# A minibinder against a Lewinellaceae single-stranded DNA-binding protein

The target was a single-stranded DNA-binding protein from Lewinellaceae, possibly just one domain of it. The site lay mainly on its β-strands, with some help from neighbouring loops and a helix.

Target sequence: MLPFTNQLQLIGRAGHDPELLTLSDGTHRSTLRLYQNGRSGTQQEDPQIHHLVAWSGVARQLQVRVSRGDRLLIQGKLLYRRFECKGVTQVRTEIHVDHFAVLDRRMHAEMSAVAETDRPSYGHRE

Starting binder, a helical design of 63 residues: EEEEEFEDEEDFEKAYRLLEERFPNPEIRKDLEGFLEYMRERYKLSGRTLFQLLRAIFRALAQ

A model of the two together, with the target as the first chain:
Amino acid sequence: MLPFTNQLQLIGRAGHDPELLTLSDGTHRSTLRLYQNGRSGTQQEDPQIHHLVAWSGVARQLQVRVSRGDRLLIQGKLLYRRFECKGVTQVRTEIHVDHFAVLDRRMHAEMSAVAETDRPSYGHRE
Amino acid sequence: EEEEEFEDEEDFEKAYRLLEERFPNPEIRKDLEGFLEYMRERYKLSGRTLFQLLRAIFRALAQ
Repeated sequence: MLPFTNQLQLIGRAGHDPELLTLSDGTHRSTLRLYQNGRSGTQQEDPQIHHLVAWSGVARQLQVRVSRGDRLLIQGKLLYRRFECKGVTQVRTEIHVDHFAVLDRRMHAEMSAVAETDRPSYGHRE
Repeated sequence: EEEEEFEDEEDFEKAYRLLEERFPNPEIRKDLEGFLEYMRERYKLSGRTLFQLLRAIFRALAQ
């Protein structure tokens, strides 16, 4: 509940479909890697990869609205999570998502062009 | 107070125009409008600040 002390915005592409996990207490947690290429584009083997984490309602929204390749605008906060791996303390930077917007739907654009003549009538017409 | 409201409203209008120019797809524009409303309400942003945020988003997308 500290709206101005820790906030960030990122724009990037979803590297995969969001992964949803339901914890033992029923809480939903979603994870997604967000990819950014550098402005120069000279290091094609070194993209920036951000680990997005979302909870509860935001996690469900990610699951429903986001697919691999979508371009996203993220509003969130920067958190550091520690774990031990083989006796070594590891620190992972996580972006906890407060809100997001879908800026571009790569798969939706392709589906719309094709689906003009081939509409699924069972899942979308209900 | 009225002067501030007129200036603030004018800045909101600039933001909507910029959105329409850069995002003609109504689904994407609506989602981005929702994001801007979230930022406005969450952080109590003025129209001027919201417009500057939108410009920064567009500059990032152009890169």

All structures and binding effects described here were computed, and none was measured. Each variant was made by mutating the baseline, the best binder found up to that point, and was compared with it.

## Helix 3 and the end of helix 2

The first mutation was Thr49Gln, in helix 3. The starting design had no reliable placement on the target, so no partners could be assigned to Thr49. Predicted binding was unchanged. The longer polar side chain left the placement just as uncertain, and the starting design remained the baseline.

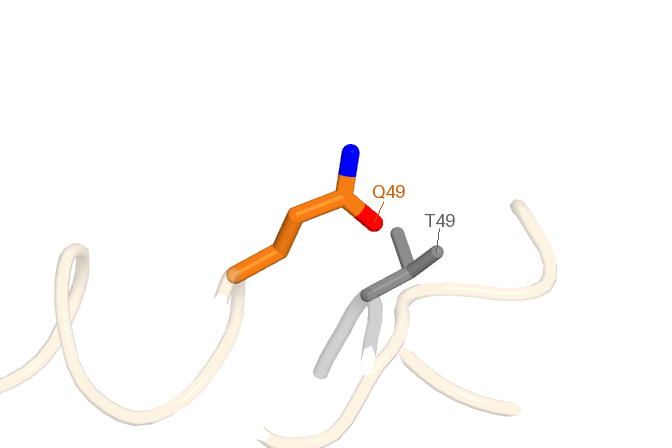
Thr49Gln, with no target residue near enough to draw; in the close-ups the old side chain is gray, the new one orange and target residues blue. In every panel, a dashed line is a polar contact in that particular model; some don't hold up in repeat predictions, and the text doesn't count them.

The next variant combined Phe23Met, in a loop, with Arg42Lys and Tyr43Lys, in helix 2, again at positions without known partners. It ranked higher and became the baseline. The binder now had a defined position, with Lys43 against the target's Gln75, Met23 grazing the target's Leu103, and Lys42 making no lasting contact. Because the mutations came together, the gain could not be assigned to any one of them.

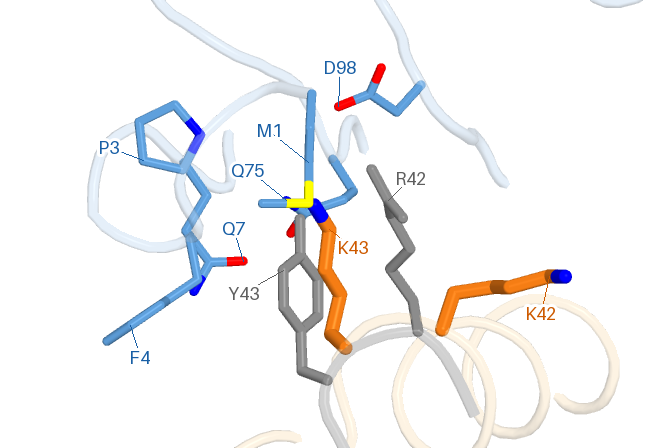
Tyr43Lys and Arg42Lys, with target residues Met1, Pro3, Phe4, Gln7, Gln75 and Asp98.

Lys43Arg then changed the side chain lying against the target's Gln75 while keeping its positive charge. Predicted binding stayed about level, and lysine was retained. The arginine formed a salt bridge with the target's Asp98 but also came close to the target's Lys77, so attraction and repulsion may have roughly cancelled.

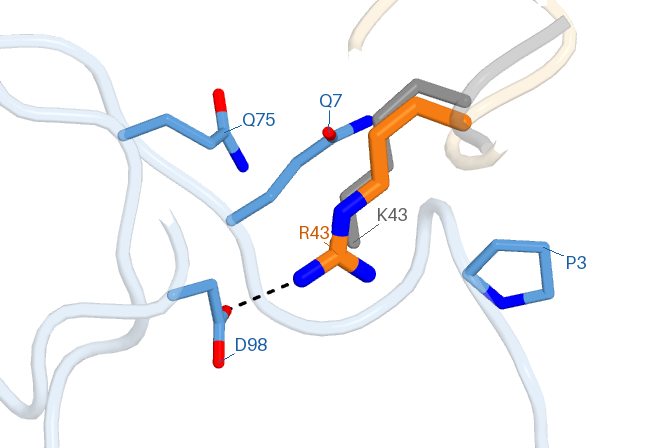
Lys43Arg, with target residues Pro3, Gln7, Gln75 and Asp98.

## Helix 2 along the strands

Asn25Ser, Leu32Met and Lys43Glu were introduced together. Asn25, in a loop, had no persistent partner, while in helix 2 Leu32 rested on the target's Leu103 and Lys43 on its Gln75. Predicted binding was weaker, and all three were dropped. Ser25 stayed clear of the target, Met32 reached the target's Leu73 as well as Leu103, and Glu43 sat near the target's Asp98. Repulsion between these carboxylates was a plausible cause, although the variant did not isolate it.

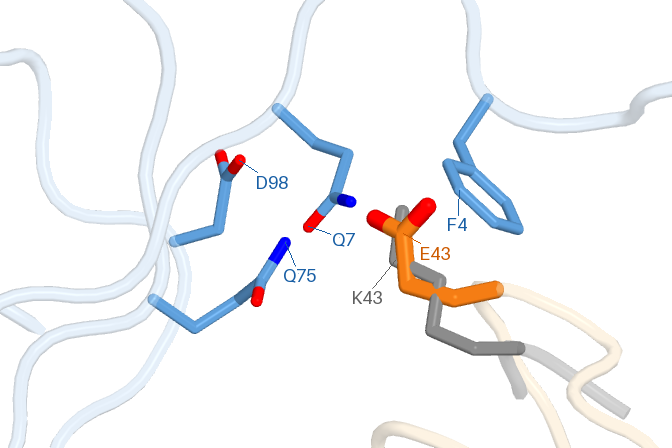
Lys43Glu, with target residues Phe4, Gln7, Gln75 and Asp98.

Met39Ala shortened a helix 2 side chain that lay against the target's Gln75. The variant ranked lower and was set aside. It no longer had a dependable position on the target, which suggested that the reach of methionine helped to seat the helix. Glutamine ends in an amide, but its aliphatic stem offers a surface for this kind of packing.

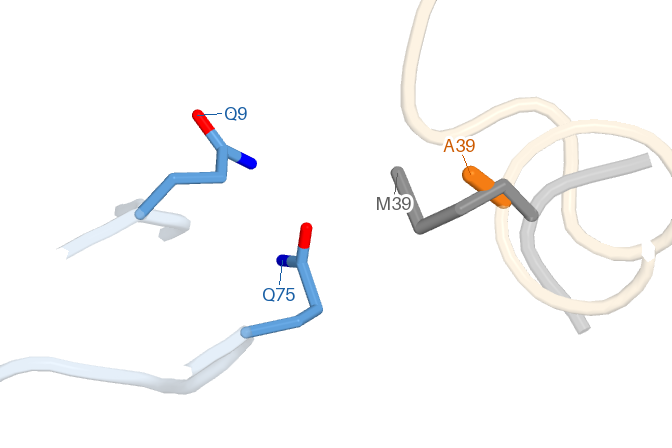
Met39Ala, with target residues Gln9 and Gln75.

Leu32Trp put an indole ring in place of the leucine that met the target's Leu103. Predicted binding was greatly reduced, so leucine stayed. Here too the binder could not be placed with any certainty. The likeliest reading was that the space suited an aliphatic side chain and could not accommodate a broad, rigid ring.

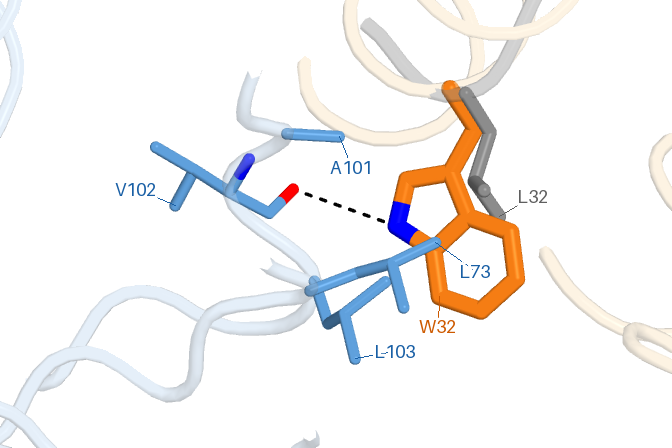
Leu32Trp, with target residues Leu73, Ala101, Val102 and Leu103.

## The hydrophobic patch and its polar rim

In helix 3, Ile57Val removed a methyl group from a residue sitting on the hydrophobic patch formed by the target's Ile11, Leu73 and Leu103. Predicted binding improved, and the variant became the baseline. Valine kept the same partners, while the binder's Phe35 gained contact with the target's Ile74 and the binder's Leu53 with the target's Gln9. The smaller side chain may have let both helices settle more closely on the strands.

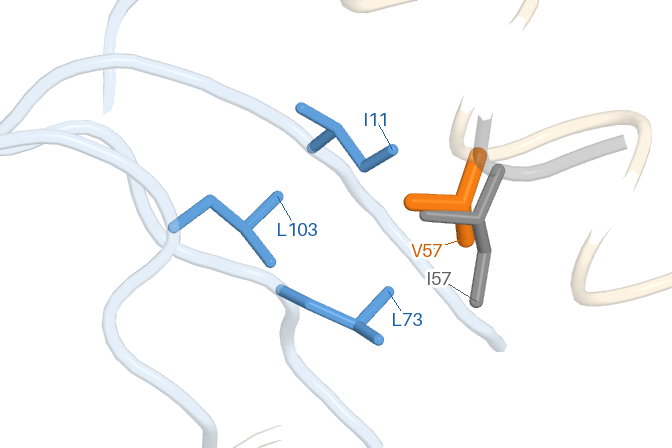
Ile57Val, with target residues Ile11, Leu73 and Leu103.

Lys43Ile removed the charge from a residue that, in this baseline, touched the target's Gln7 and Gln75. The ranking hardly moved, and the mutation was not kept. Isoleucine held on to Gln75 only, while the binder's Tyr38 picked up the target's Gln75 and the binder's Met39 the target's Gln9. A positive charge thus seemed dispensable at position 43, perhaps because packing nearby could compensate.

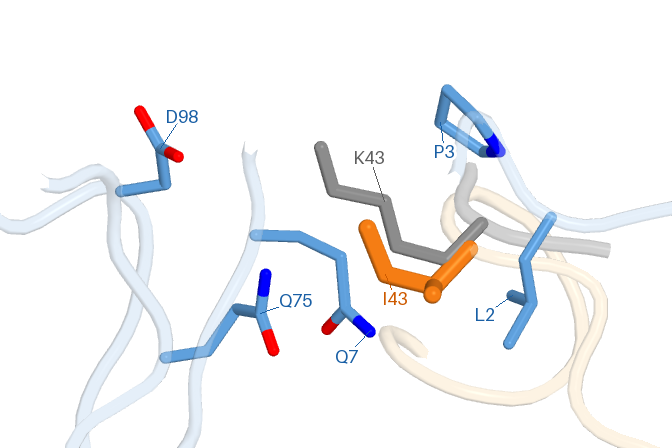
Lys43Ile, with target residues Leu2, Pro3, Gln7, Gln75 and Asp98.

Leu45Phe changed a residue in the loop after helix 2 that had no regular contact with the target. Predicted binding was stronger, and this variant took over as the baseline. The phenylalanine lay against the target's Gln7. Its longer, flat side chain probably bridged a gap that leucine had left, extending the interface at its edge.

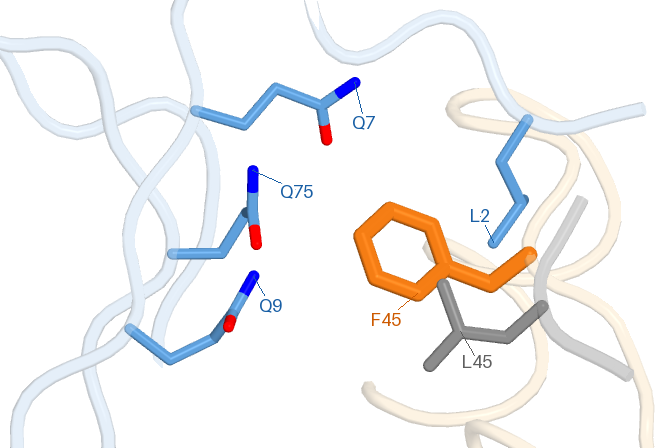
Leu45Phe, with target residues Leu2, Gln7, Gln9 and Gln75.

Tyr38Leu replaced a helix 2 ring that rested on the target's Asp98 and His99. This variant ranked far lower and was discarded. Leucine kept only His99. Elsewhere the binder's Phe35 lost the target's Ile74, its Val57 lost Leu73, and its Lys43 lost the salt bridge to Asp98 that it made in this baseline. New contacts from the binder's Met39 to the target's His99, and from its Phe45 to Gln9 and Gln75, did not compensate. The tyrosine appeared to keep the wider interface in register.

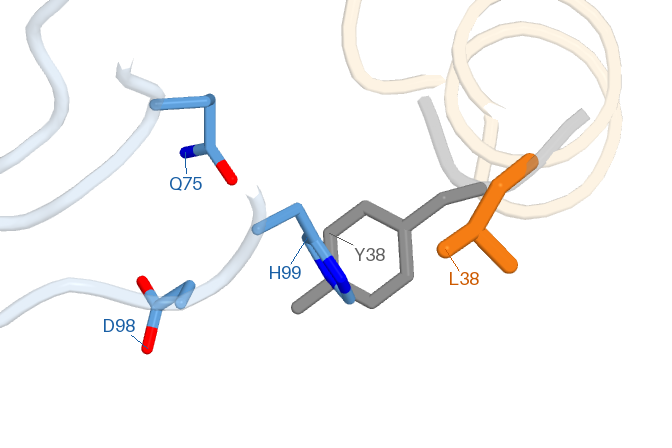
Tyr38Leu, with target residues Gln75, Asp98 and His99.

Lys44Arg altered a loop residue that only brushed the target's Met1. There was no appreciable change in predicted binding, and the baseline stood. Arginine found no stable partner, as might be expected at an exposed position. The binder's Phe45 gained contact with the target's Gln9 and its Ala60 with Ile11, but these additions brought no evident benefit.

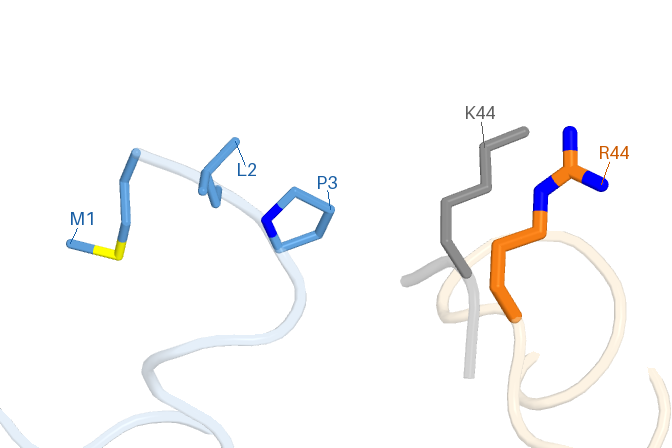
Lys44Arg, with target residues Met1, Leu2 and Pro3.

Val57Ile restored the original residue over the target's Ile11, Leu73 and Leu103, now with Phe45 present in the binder. Predicted binding was reduced, and valine was retained. Isoleucine touched the same partners, so the contacts alone did not explain the difference. The result agreed with the earlier exchange, however, and pointed to a close fit with little room for another methyl group.

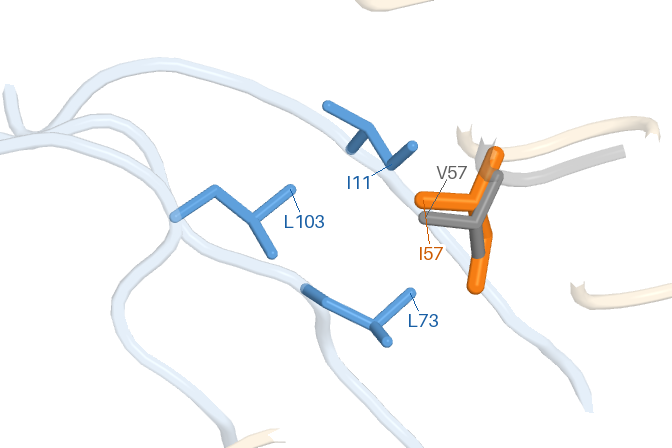
Val57Ile, with target residues Ile11, Leu73 and Leu103.

## The contacts around Ala101 and Leu73

Asp31Gln neutralized a helix 2 residue that formed a salt bridge with the target's Arg65, lay on its Ala101 and hydrogen-bonded to the backbone of its Val102. The variant ranked below the baseline and was dropped. Glutamine preserved the hydrogen bond and packed against both Ala101 and Val102, but the salt bridge was gone. The negative charge was therefore probably worth more than the added packing.

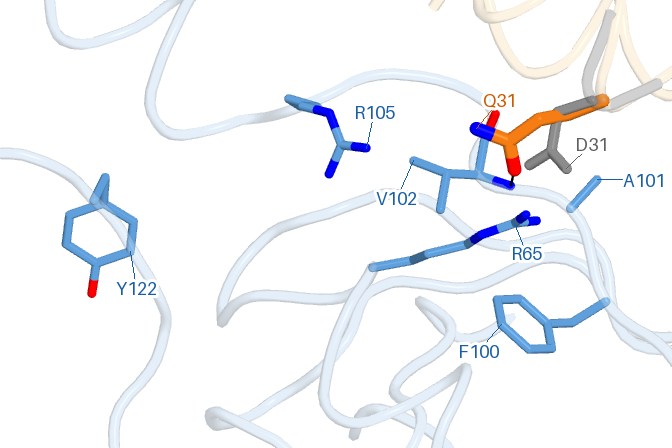
Asp31Gln, with target residues Arg65, Phe100, Ala101, Val102, Arg105 and Tyr122.

Leu53Phe enlarged a helix 3 residue that was only lightly in contact with the target's Gln9. Predicted binding weakened, and the mutation was not carried forward. The ring pressed on the target's Gln9 and Leu73, while the binder's Val57 lost the target's Leu103. Extra bulk here may have levered helix 3 away from the hydrophobic patch.

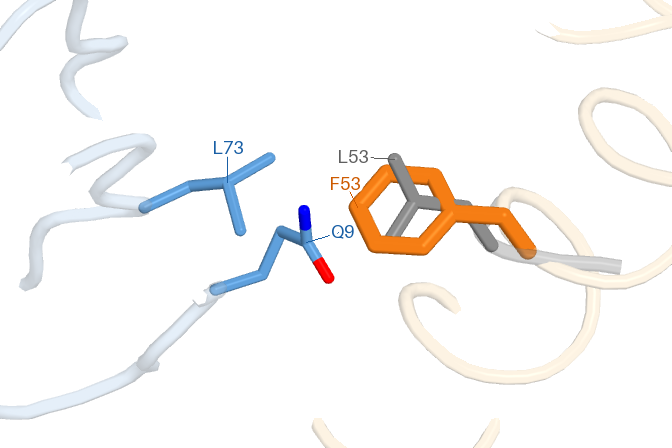
Leu53Phe, with target residues Gln9 and Leu73.

Tyr38Met put a flexible chain in place of the ring lying on the target's Asp98 and His99. Predicted binding was much weaker, so tyrosine stayed. Methionine touched only His99, and the binder shifted. Its Phe35 again lost the target's Ile74, and the salt bridge to the target's Asp98 passed from the binder's Lys43 to Lys44. The binder's Met39 gained the target's His99 and its Phe45 gained Gln75. With leucine and methionine behaving alike, hydrophobicity alone seemed insufficient, though it remained unclear whether the ring or the hydroxyl mattered more.

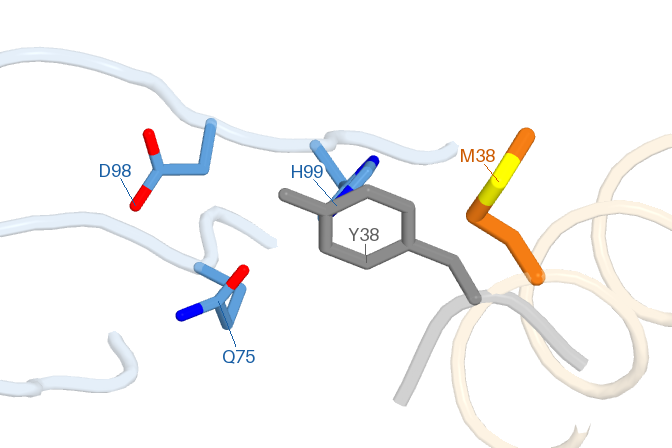
Tyr38Met, with target residues Gln75, Asp98 and His99.

Phe35Ser removed a helix 2 ring that nestled among the target's Leu73, Ile74, Gln75, His99, Phe100 and Ala101. The variant fell far below the baseline and was discarded. Serine hydrogen-bonded to His99, but the binder moved and its Glu27 lost a salt bridge with the target's Arg105. Fresh contacts from the binder's Tyr38, Lys43 and Phe45 to the target's Gln75, Gln7 and Gln9, respectively, did not rescue it. A small polar group apparently could not replace the surface buried by this central ring.

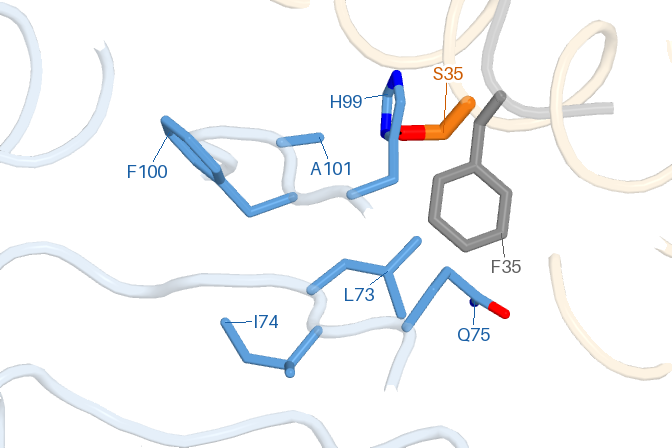
Phe35Ser, with target residues Leu73, Ile74, Gln75, His99, Phe100 and Ala101.

Leu53Tyr changed the helix 3 leucine that skimmed the target's Gln9. Predicted binding dropped sharply, and leucine was kept. Like phenylalanine, tyrosine lay against the target's Gln9 and Leu73, consistent with a ring crowding this spot. The hydroxyl might have added a cost of burial, but the contacts did not show why the loss was larger.

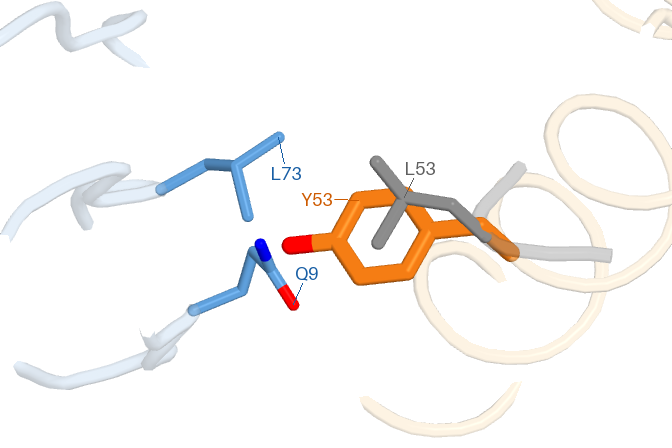
Leu53Tyr, with target residues Gln9 and Leu73.

## The strand around Leu103

Leu32Phe placed a ring where the binder's leucine rested on the target's Leu103. It ranked much lower, leaving the baseline as it was. As with tryptophan, no trustworthy arrangement of the complex emerged. Even the smaller aromatic side chain seemed to be the wrong size or shape for this space.

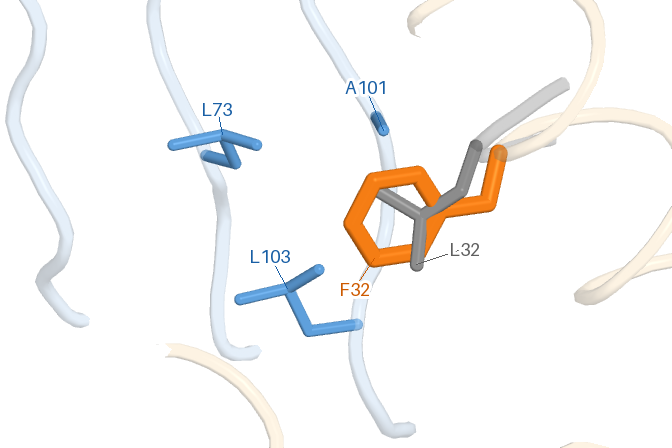
Leu32Phe, with target residues Leu73, Ala101 and Leu103.

Ile28Leu moved the branch point of a helix 2 side chain that also lay on the target's Leu103. Predicted binding was improved, and the variant became the baseline. The leucine packed against the target's Val102 instead. Its shape may have suited the strand better, and leucine generally favors a helix more than isoleucine does, but the two effects could not be separated.

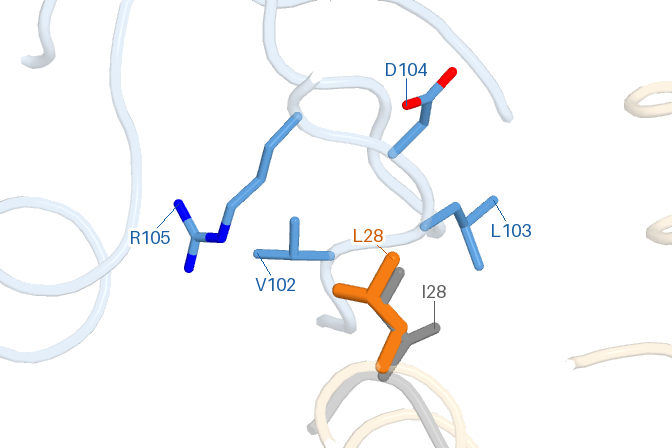
Ile28Leu, with target residues Val102, Leu103, Asp104 and Arg105.

## The assembled interface

The best design carried Phe23Met, Ile28Leu, Arg42Lys, Tyr43Lys, Leu45Phe and Ile57Val. It ranked far above the start and had a confidently predicted interface.

Final binder sequence: EEEEEFEDEEDFEKAYRLLEERMPNPELRKDLEGFLEYMREKKKFSGRTLFQLLRAVFRALAQ

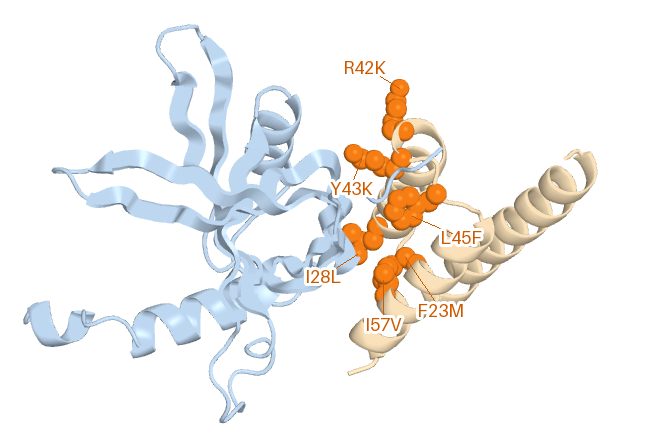
The whole final complex, with the target in pale blue, the binder in pale orange and side chains that differ from the start as orange spheres.

## What the target asked of a binder

The predictions favored a helix 2 anchored by Phe35 in the middle of the site and Tyr38 on the target's His99. Along that helix they favored leucines at 28 and 32 against the target's Val102 and Leu103, an acidic residue at 31 facing its Arg65, and a long side chain such as methionine at 39 across its Gln9 and Gln75. In the following loop, phenylalanine at 45 reached the target's Gln7.

In helix 3, valine was preferred to isoleucine at 57, over the target's Ile11, Leu73 and Leu103. The binder's Leu61 lay on the target's Arg71 and Leu103, and its Ala60 made a backbone hydrogen bond to Arg71, though neither position was varied. Binder position 43 tolerated lysine, arginine or isoleucine, and position 44 either basic residue.

The predictions argued against aromatic rings at binder positions 32 and 53, small side chains at 35 and 39, aliphatic replacements for Tyr38, and loss of the charge at 31. Less firmly, they disfavored an acid at 43, beside the target's Asp98.